An arginine on a loop stood out at the binding site of the target, a DUF2531 family protein from Stenotrophomonas koreensis. It lay beside a patch of strands, where two helices of a 93-residue minibinder converged on it. All structures and binding effects described here were computed, and none was measured.

Target sequence: MGMIGSWLLLAAVAAADTQWQPPPAELRGVWFQQDPEQLQCQRLLQARDPWEHEGSVLIGALWIDDRVLHNWADYGEGDIHQVVRSVQVSPTQWQLEVSVGIDTLPDLEQDSSFPLWLSLADGVLVWHEQTGQRYTRAWQRCSDLPPRPDGN

Starting binder sequence: SKGEILAFYYLSNLEYFKENASDEKLKEIFKELIEKLKELKEKGLEKEKFKKLSEKIFEALKEAVKKDKNPAIKDSKEDVEALQFVKDKLVAN

Folding the sequences together gives this model.
């Protein structure tokens, strides 16, 4: 089957031309860790302009869009992950390989990648890393992504 | 399934605790829990056995976080709390 060989060759060429993959569409949105009073989420939902004060209402959020998974800190800084490879292993589970930049986008040549497991069930996103020190966190969805600022 | 999601994260955390626990008694407990969990997964995660095993898993993880000397274990408190939240959310009545 020449199509299997052609597929493998096309995939290798595509990987060479395409550095980053989009995060899974099902996971996109703004997430916060469990807070009994949901104060962080309520502040975001009540904000007239979530981009005022350098996006201070987003501090502590996990922002997932079509480019990054961003653990949001002051001034839009924090850990910014980009996806090297994404495999959906079930309807609710993904195995990603990500690179992370601290306060900036990661660099493919300088920043190594690591496995990231994501599971989604009952509005809960489980974020799990197994590289070096293990890291497991649970997130709840707050909102869709706010509209981007008007050119500024 | 919800049980399979929990079992995956249980297994990953139990392996980490077994590898890093400084107390040999705790290492043996984690080894036993891993073996029981793998066996239960193979047999379809029977609900009552999984519930009882989950309780033993959290008892062991929480004891290790409280008592073990290795920072890798002591620094895992938030991981155990996240896992507890997931369990409570996914298996709530």

That arginine was the target's Arg134. Binder helix 1 ran past the target's Asp122, Trp117, Ser119 and His128 to reach it. Helix 4 met it through the binder's Ser76 and Asp79, then crossed the target's Arg137, Val126 and Val124 toward Ala121. Each step made one swap in the working design, meaning the best design up to that point, and was compared with it.

The first step put phenylalanine in place of Leu90, in binder helix 4, and the prediction was a probable gain in affinity. The leucine had rested against the target's Ala121 and Asp122, whereas the ring touched only Ala121. Elsewhere, the binder's Asn13 and Ser76 lost their hydrogen bonds to the target's Arg134. A broad nonpolar ring may cover a small alanine well, but the contacts alone did not account for the gain. Phe90 entered the working design.

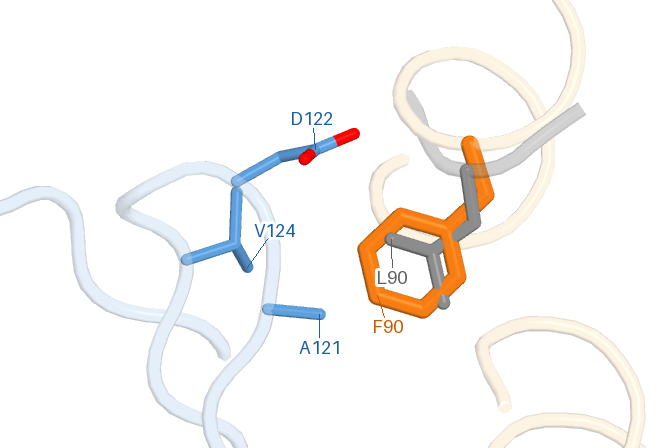
Phenylalanine in place of binder Leu90 near target Ala121, Asp122 and Val124, with the old side chain in gray, the new one in orange and target residues in blue. In every panel, a dashed line is a polar contact in that particular model; the discussion ignores those that don't recur across predictions.

With lysine in place of Glu78, also in helix 4, predicted binding was superior to that of the working design. The glutamate had lain against the target's Arg137 and formed a salt bridge with it. Lysine gave up the bridge but stayed against the arginine, despite their like charges. Its long hydrocarbon stem may have supplied the useful contact while its charged tip reached toward water, and an exposed salt bridge often contributes little. Lys78 was carried forward.

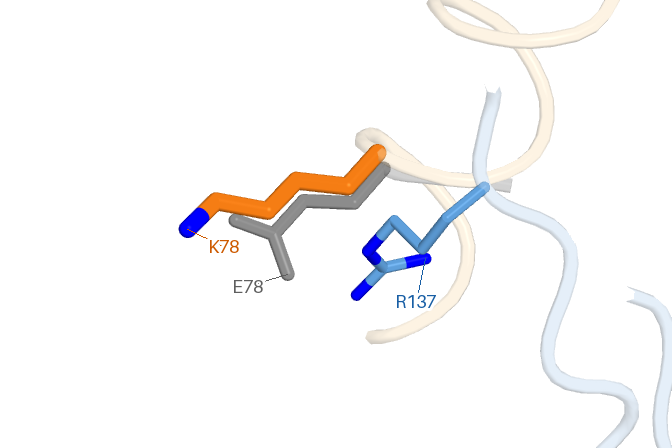
Lysine in place of binder Glu78, beside target Arg137.

Once phenylalanine was put in place of Tyr16, in helix 1, the binder was expected to grip the target more loosely. Both rings lay against the target's Gln133 and Arg134, but only tyrosine had the hydroxyl to hydrogen-bond with Gln133. The bonding around target Arg134 also shifted, as the binder's Ser12 let go and Asn13 and Ser76 took hold. The hydroxyl probably helped seat the ring on this polar loop, and Tyr16 stayed.

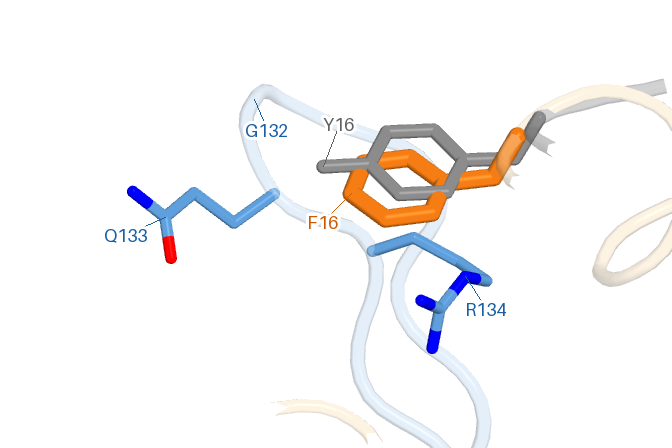
Phenylalanine in place of binder Tyr16, with target Gly132, Gln133 and Arg134.

Lysine in place of Glu81, in helix 4, was modelled as an affinity-reducing change. The glutamate had only grazed the target's Gln34, and the lysine made no lasting contact, although the binder's Asn13 came to rest against target Arg134. Such small differences did not explain the result. Added positive charge near the target's arginines was one possible cause, though lysine had been favored at binder position 78. Glu81 was retained.

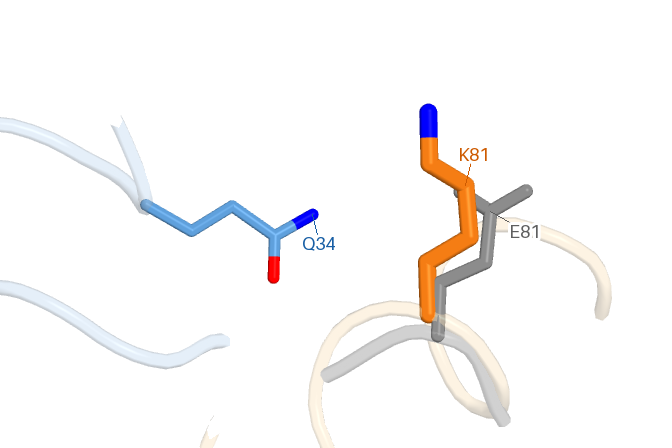
Lysine in place of binder Glu81, near target Gln34.

For methionine in place of Phe8, in helix 1, the calculation pointed to a probable loss of affinity. Each side chain leaned on the target's Trp117, and no other contact changed. The two residues offer a tryptophan different surfaces, one a flat ring and the other a flexible chain, but the contacts did not show why methionine fared worse. The working design kept Phe8.

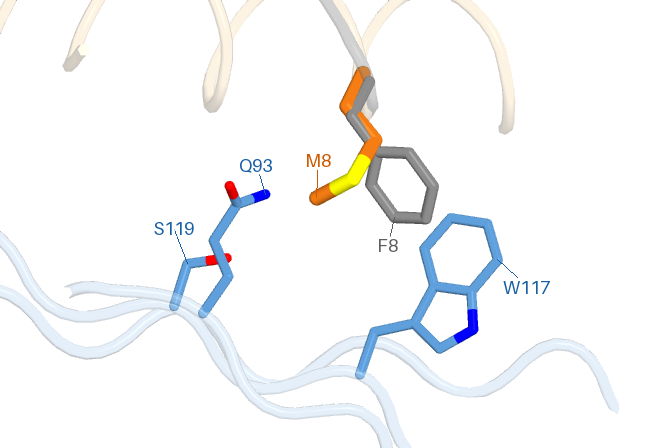
Methionine in place of binder Phe8, with target Gln93, Trp117 and Ser119.

The variant with glutamate in place of Ala72, in helix 4, was indistinguishable from the working design in predicted binding. Alanine had brushed the target's Gln133, and glutamate did no more than that. The position apparently lay at the rim of the interface, where a longer, charged side chain could remain in water without finding a partner. The swap was not adopted.

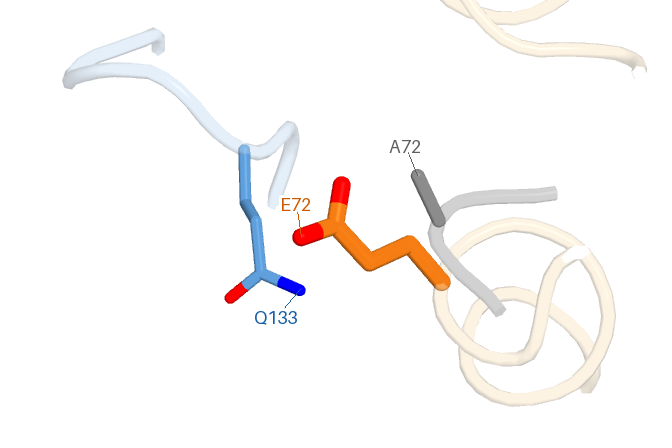
Glutamate in place of binder Ala72, near target Gln133.

When aspartate stood in place of Lys78, the modelled grip on the target loosened. Aspartate formed a salt bridge with the target's Arg137 but lacked lysine's close contact along that side chain, and the binder's Tyr16 no longer lay against target Gln133. Both acids tried at position 78 had thus paired with the arginine, and both had fared worse than lysine. Charge pairing seemed to be worth little here, and Lys78 remained.

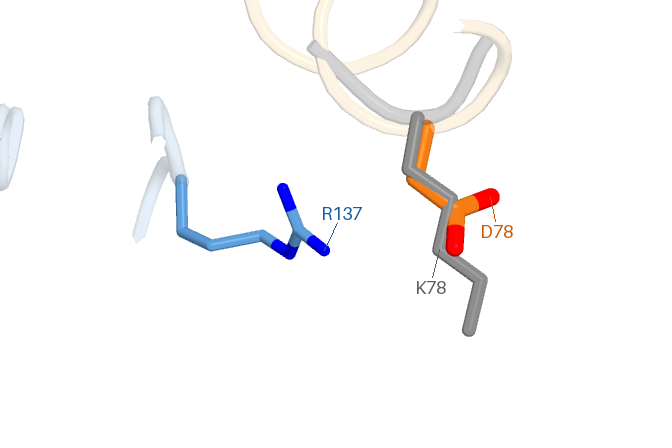
Aspartate in place of binder Lys78, beside target Arg137.

Arginine in place of Ser12, in helix 1, was predicted to be affinity-neutral. Serine had hydrogen-bonded to the target's His128, Gln130 and Arg134, engaging the last through its backbone as well. Arginine kept the bonds to His128 and Gln130 and lay against the histidine, but lost those to Arg134. The binder's Tyr9 meanwhile gained a hydrogen bond to the backbone of target Ser119. The gains and losses plausibly cancelled, and Ser12 was left unchanged.

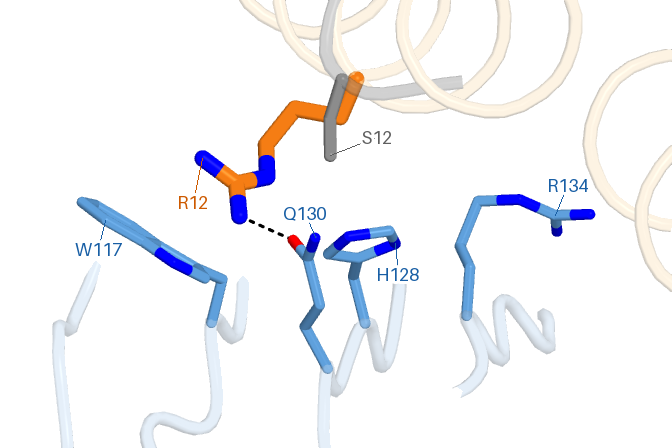
Arginine in place of binder Ser12, with target Trp117, His128, Gln130 and Arg134.

Histidine in place of Lys78 came out as a likely loss in computed affinity. The shorter, stiffer side chain only skimmed the target's Thr136 and Arg137, and the backbone of binder Ser12 lost its hydrogen bond to target Arg134. Taken together, the variants at position 78 suggested a preference for a side chain that was long enough to lie along Arg137 and was not acidic. Lysine again stayed in the working design.

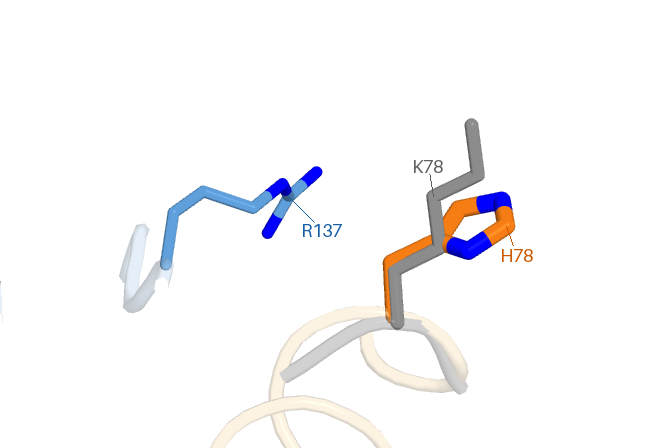
Histidine in place of binder Lys78, beside target Arg137.

With glutamate in place of Asp79, in helix 4, predicted binding was far inferior. Aspartate had nestled against the target's Tyr135 and Thr136, hydrogen-bonded to the Thr136 backbone and formed a salt bridge with Arg137. Glutamate bridged to both Arg134 and Arg137 and still touched Thr136, but it lost the backbone bond and the contact with Tyr135. The binder's Asn13 also lost its hydrogen bond to target Thr136. The extra methylene probably pushed the polar group out of position against the backbone, a cost that further charge pairing could not repay. The swap was dropped.

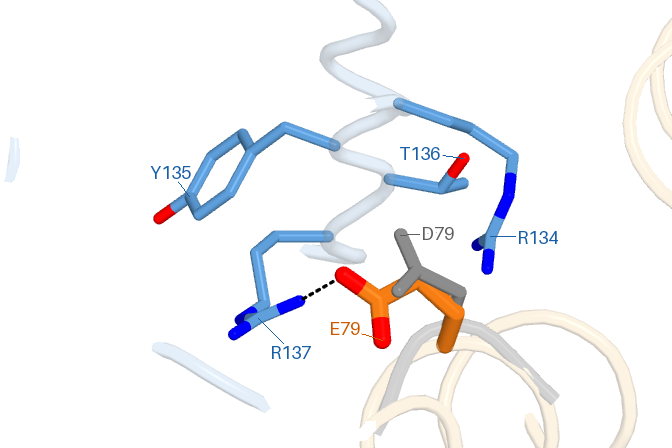
Glutamate in place of binder Asp79, with target Arg134, Tyr135, Thr136 and Arg137.

After tryptophan was put in place of Val86, in helix 4, the binder was expected to hold the target far more loosely. Valine had sat against the target's Val126, and tryptophan touched both that residue and Ser119. The polar contacts further along rearranged: binder Ser12 lost its bonds to target Gln130 and Arg134, while binder Asn13, Ser76 and Asp79 made new contacts with Arg134. The bulky ring system may have wedged the helix off the strands and disturbed the fit elsewhere. Val86 was kept.

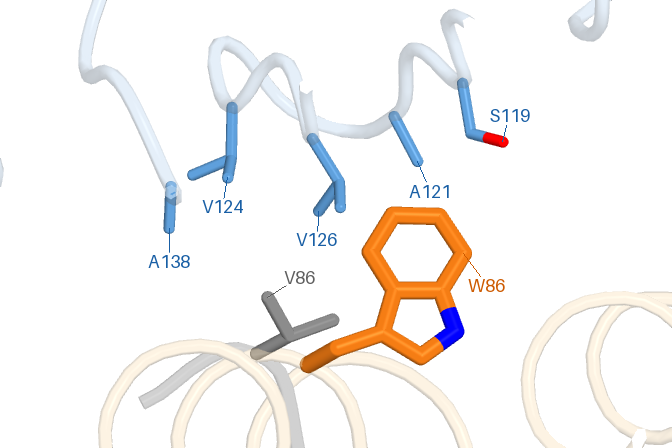
Tryptophan in place of binder Val86, with target Ser119, Ala121, Val124, Val126 and Ala138.

Glutamate in place of Lys2, at the start of helix 1, lowered the predicted affinity. Lysine had formed a salt bridge with the target's Asp122, and the swap left a negative charge close to that aspartate. Turning an attraction into a repulsion was the likely cause, so charge did appear to matter at this end of the site. Lys2 stayed.

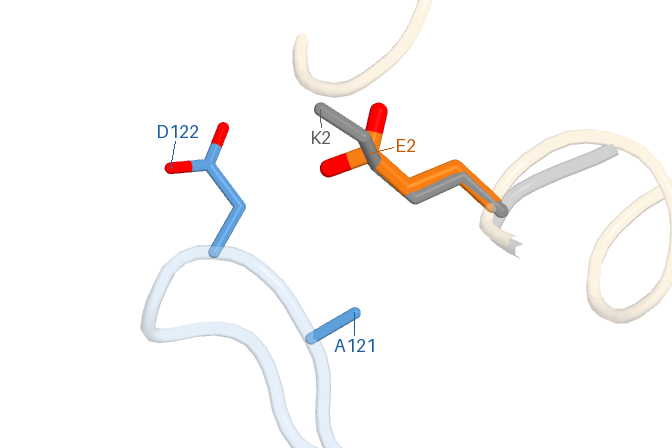
Glutamate in place of binder Lys2, near target Ala121 and Asp122.

Asparagine in place of Asp79 was computed to give a probable gain in affinity. Nearly the same size as aspartate, it preserved the contacts with the target's Tyr135 and Thr136 and the bond to the Thr136 backbone. It added a hydrogen bond to the backbone of target Arg134, and the salt bridge with Arg137 became a hydrogen bond. An amide can donate as well as accept hydrogen bonds, which probably suited this stretch of backbone. Read alongside the glutamate result, this suggested that length and bonding geometry counted for more than charge. Asn79 joined the working design.

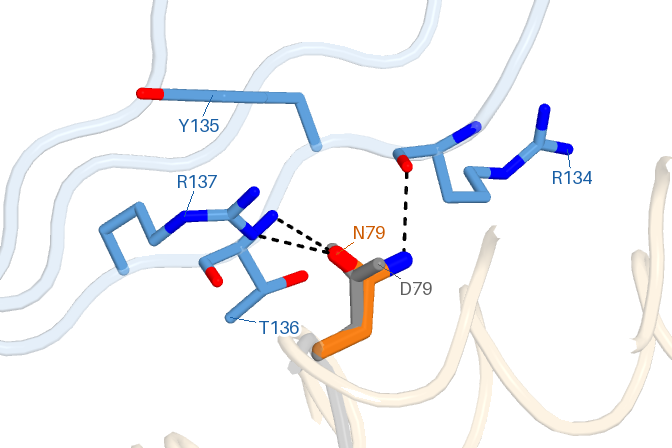
Asparagine in place of binder Asp79, with target Arg134, Tyr135, Thr136 and Arg137.

The variant carrying glutamate in place of Lys66, in helix 3, matched the working design in modelled binding. Neither side chain made a persistent contact with the target, so the charge reversal was presumably too remote from the interface to matter. Lys66 was left as it was.

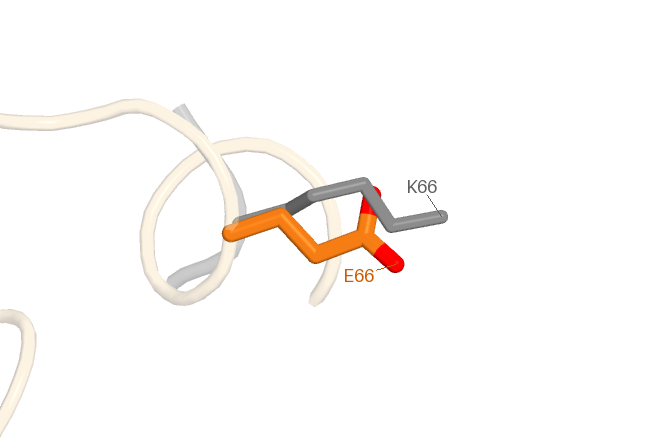
Glutamate in place of binder Lys66, with no target residue close enough to be drawn.

With lysine in place of Phe8, the binder was predicted to grip about as tightly as before. Lysine also lay against the target's Trp117. Elsewhere, binder Tyr16 gained contact with target Gly132 and a hydrogen bond to Gln133, binder Asn93 bonded to target Asp122, and binder Ala82 lost touch with target Thr136. A positive charge can interact favorably with an aromatic face, which might explain why lysine could stand in for the ring when methionine could not, though the shifts elsewhere may also have compensated. Phe8 was retained.

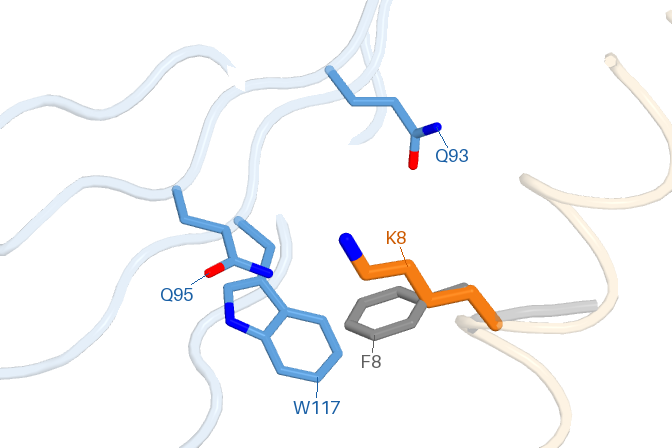
Lysine in place of binder Phe8, with target Gln93, Gln95 and Trp117.

Tyrosine in place of Val86 was modelled as a strongly affinity-reducing change. It touched the target's Val126, as valine had. Binder Phe90 gained contact with target Asp122 and Val124, and binder Tyr16 with target Gly132, while binder Lys2 no longer lay against target Asp122. These added contacts did not rescue the variant. Since tryptophan had fared similarly, the space over Val126 was probably too tight for a large ring, and Val86 remained.

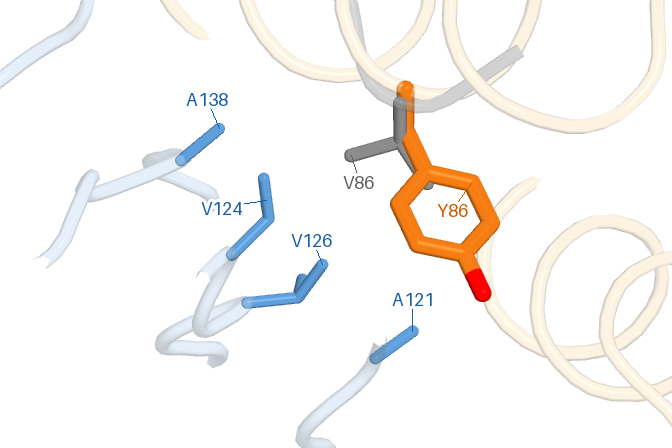
Tyrosine in place of binder Val86, with target Ala121, Val124, Val126 and Ala138.

The best design overall combined three swaps, all in helix 4: lysine in place of Glu78, asparagine in place of Asp79 and phenylalanine in place of Leu90. Its predicted binding was far better than that of the starting design, and its interface was modelled with confidence.

Final binder sequence: SKGEILAFYYLSNLEYFKENASDEKLKEIFKELIEKLKELKEKGLEKEKFKKLSEKIFEALKEAVKKDKNPAIKDSKKNVEALQFVKDKFVAN

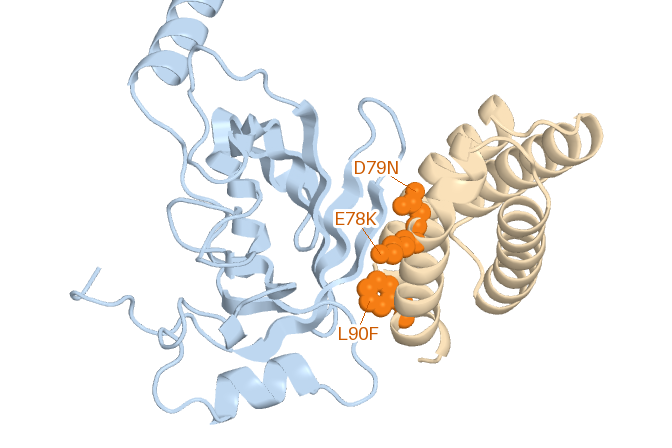
The whole final complex, with the target in pale blue, the binder in pale orange and the side chains that differ from the start as orange spheres.

On helix 4, the predictions favored a short, neutral amide at binder position 79 to bond with the backbone of target Arg134 and Thr136, and lysine at 78 alongside target Arg137. They also favored compact valine at 86 over target Val126 and phenylalanine at 90 against target Ala121. Binder Ala82, Phe85 and Lys89 completed this face, although they were never varied.

On helix 1, the predictions favored a positive charge at position 2 opposite target Asp122, phenylalanine or lysine at 8 against target Trp117, and tyrosine at 16 on the loop bearing target Gln133 and Arg134. Position 12 accepted either serine or arginine as a hydrogen-bonding partner for target His128 and Gln130. The untested binder residues Ile5, Tyr9 and Asn13 supplied the remaining contacts along that helix.

The changes most strongly disfavored in the models were large rings at binder position 86 and the longer acid at 79. Acids at 2 and 78, histidine at 78, methionine at 8, lysine at 81 and removal of the hydroxyl at 16 were also predicted to weaken binding. Around the target's arginines, the predictions favored close fit and hydrogen bonds to the backbone over additional salt bridges.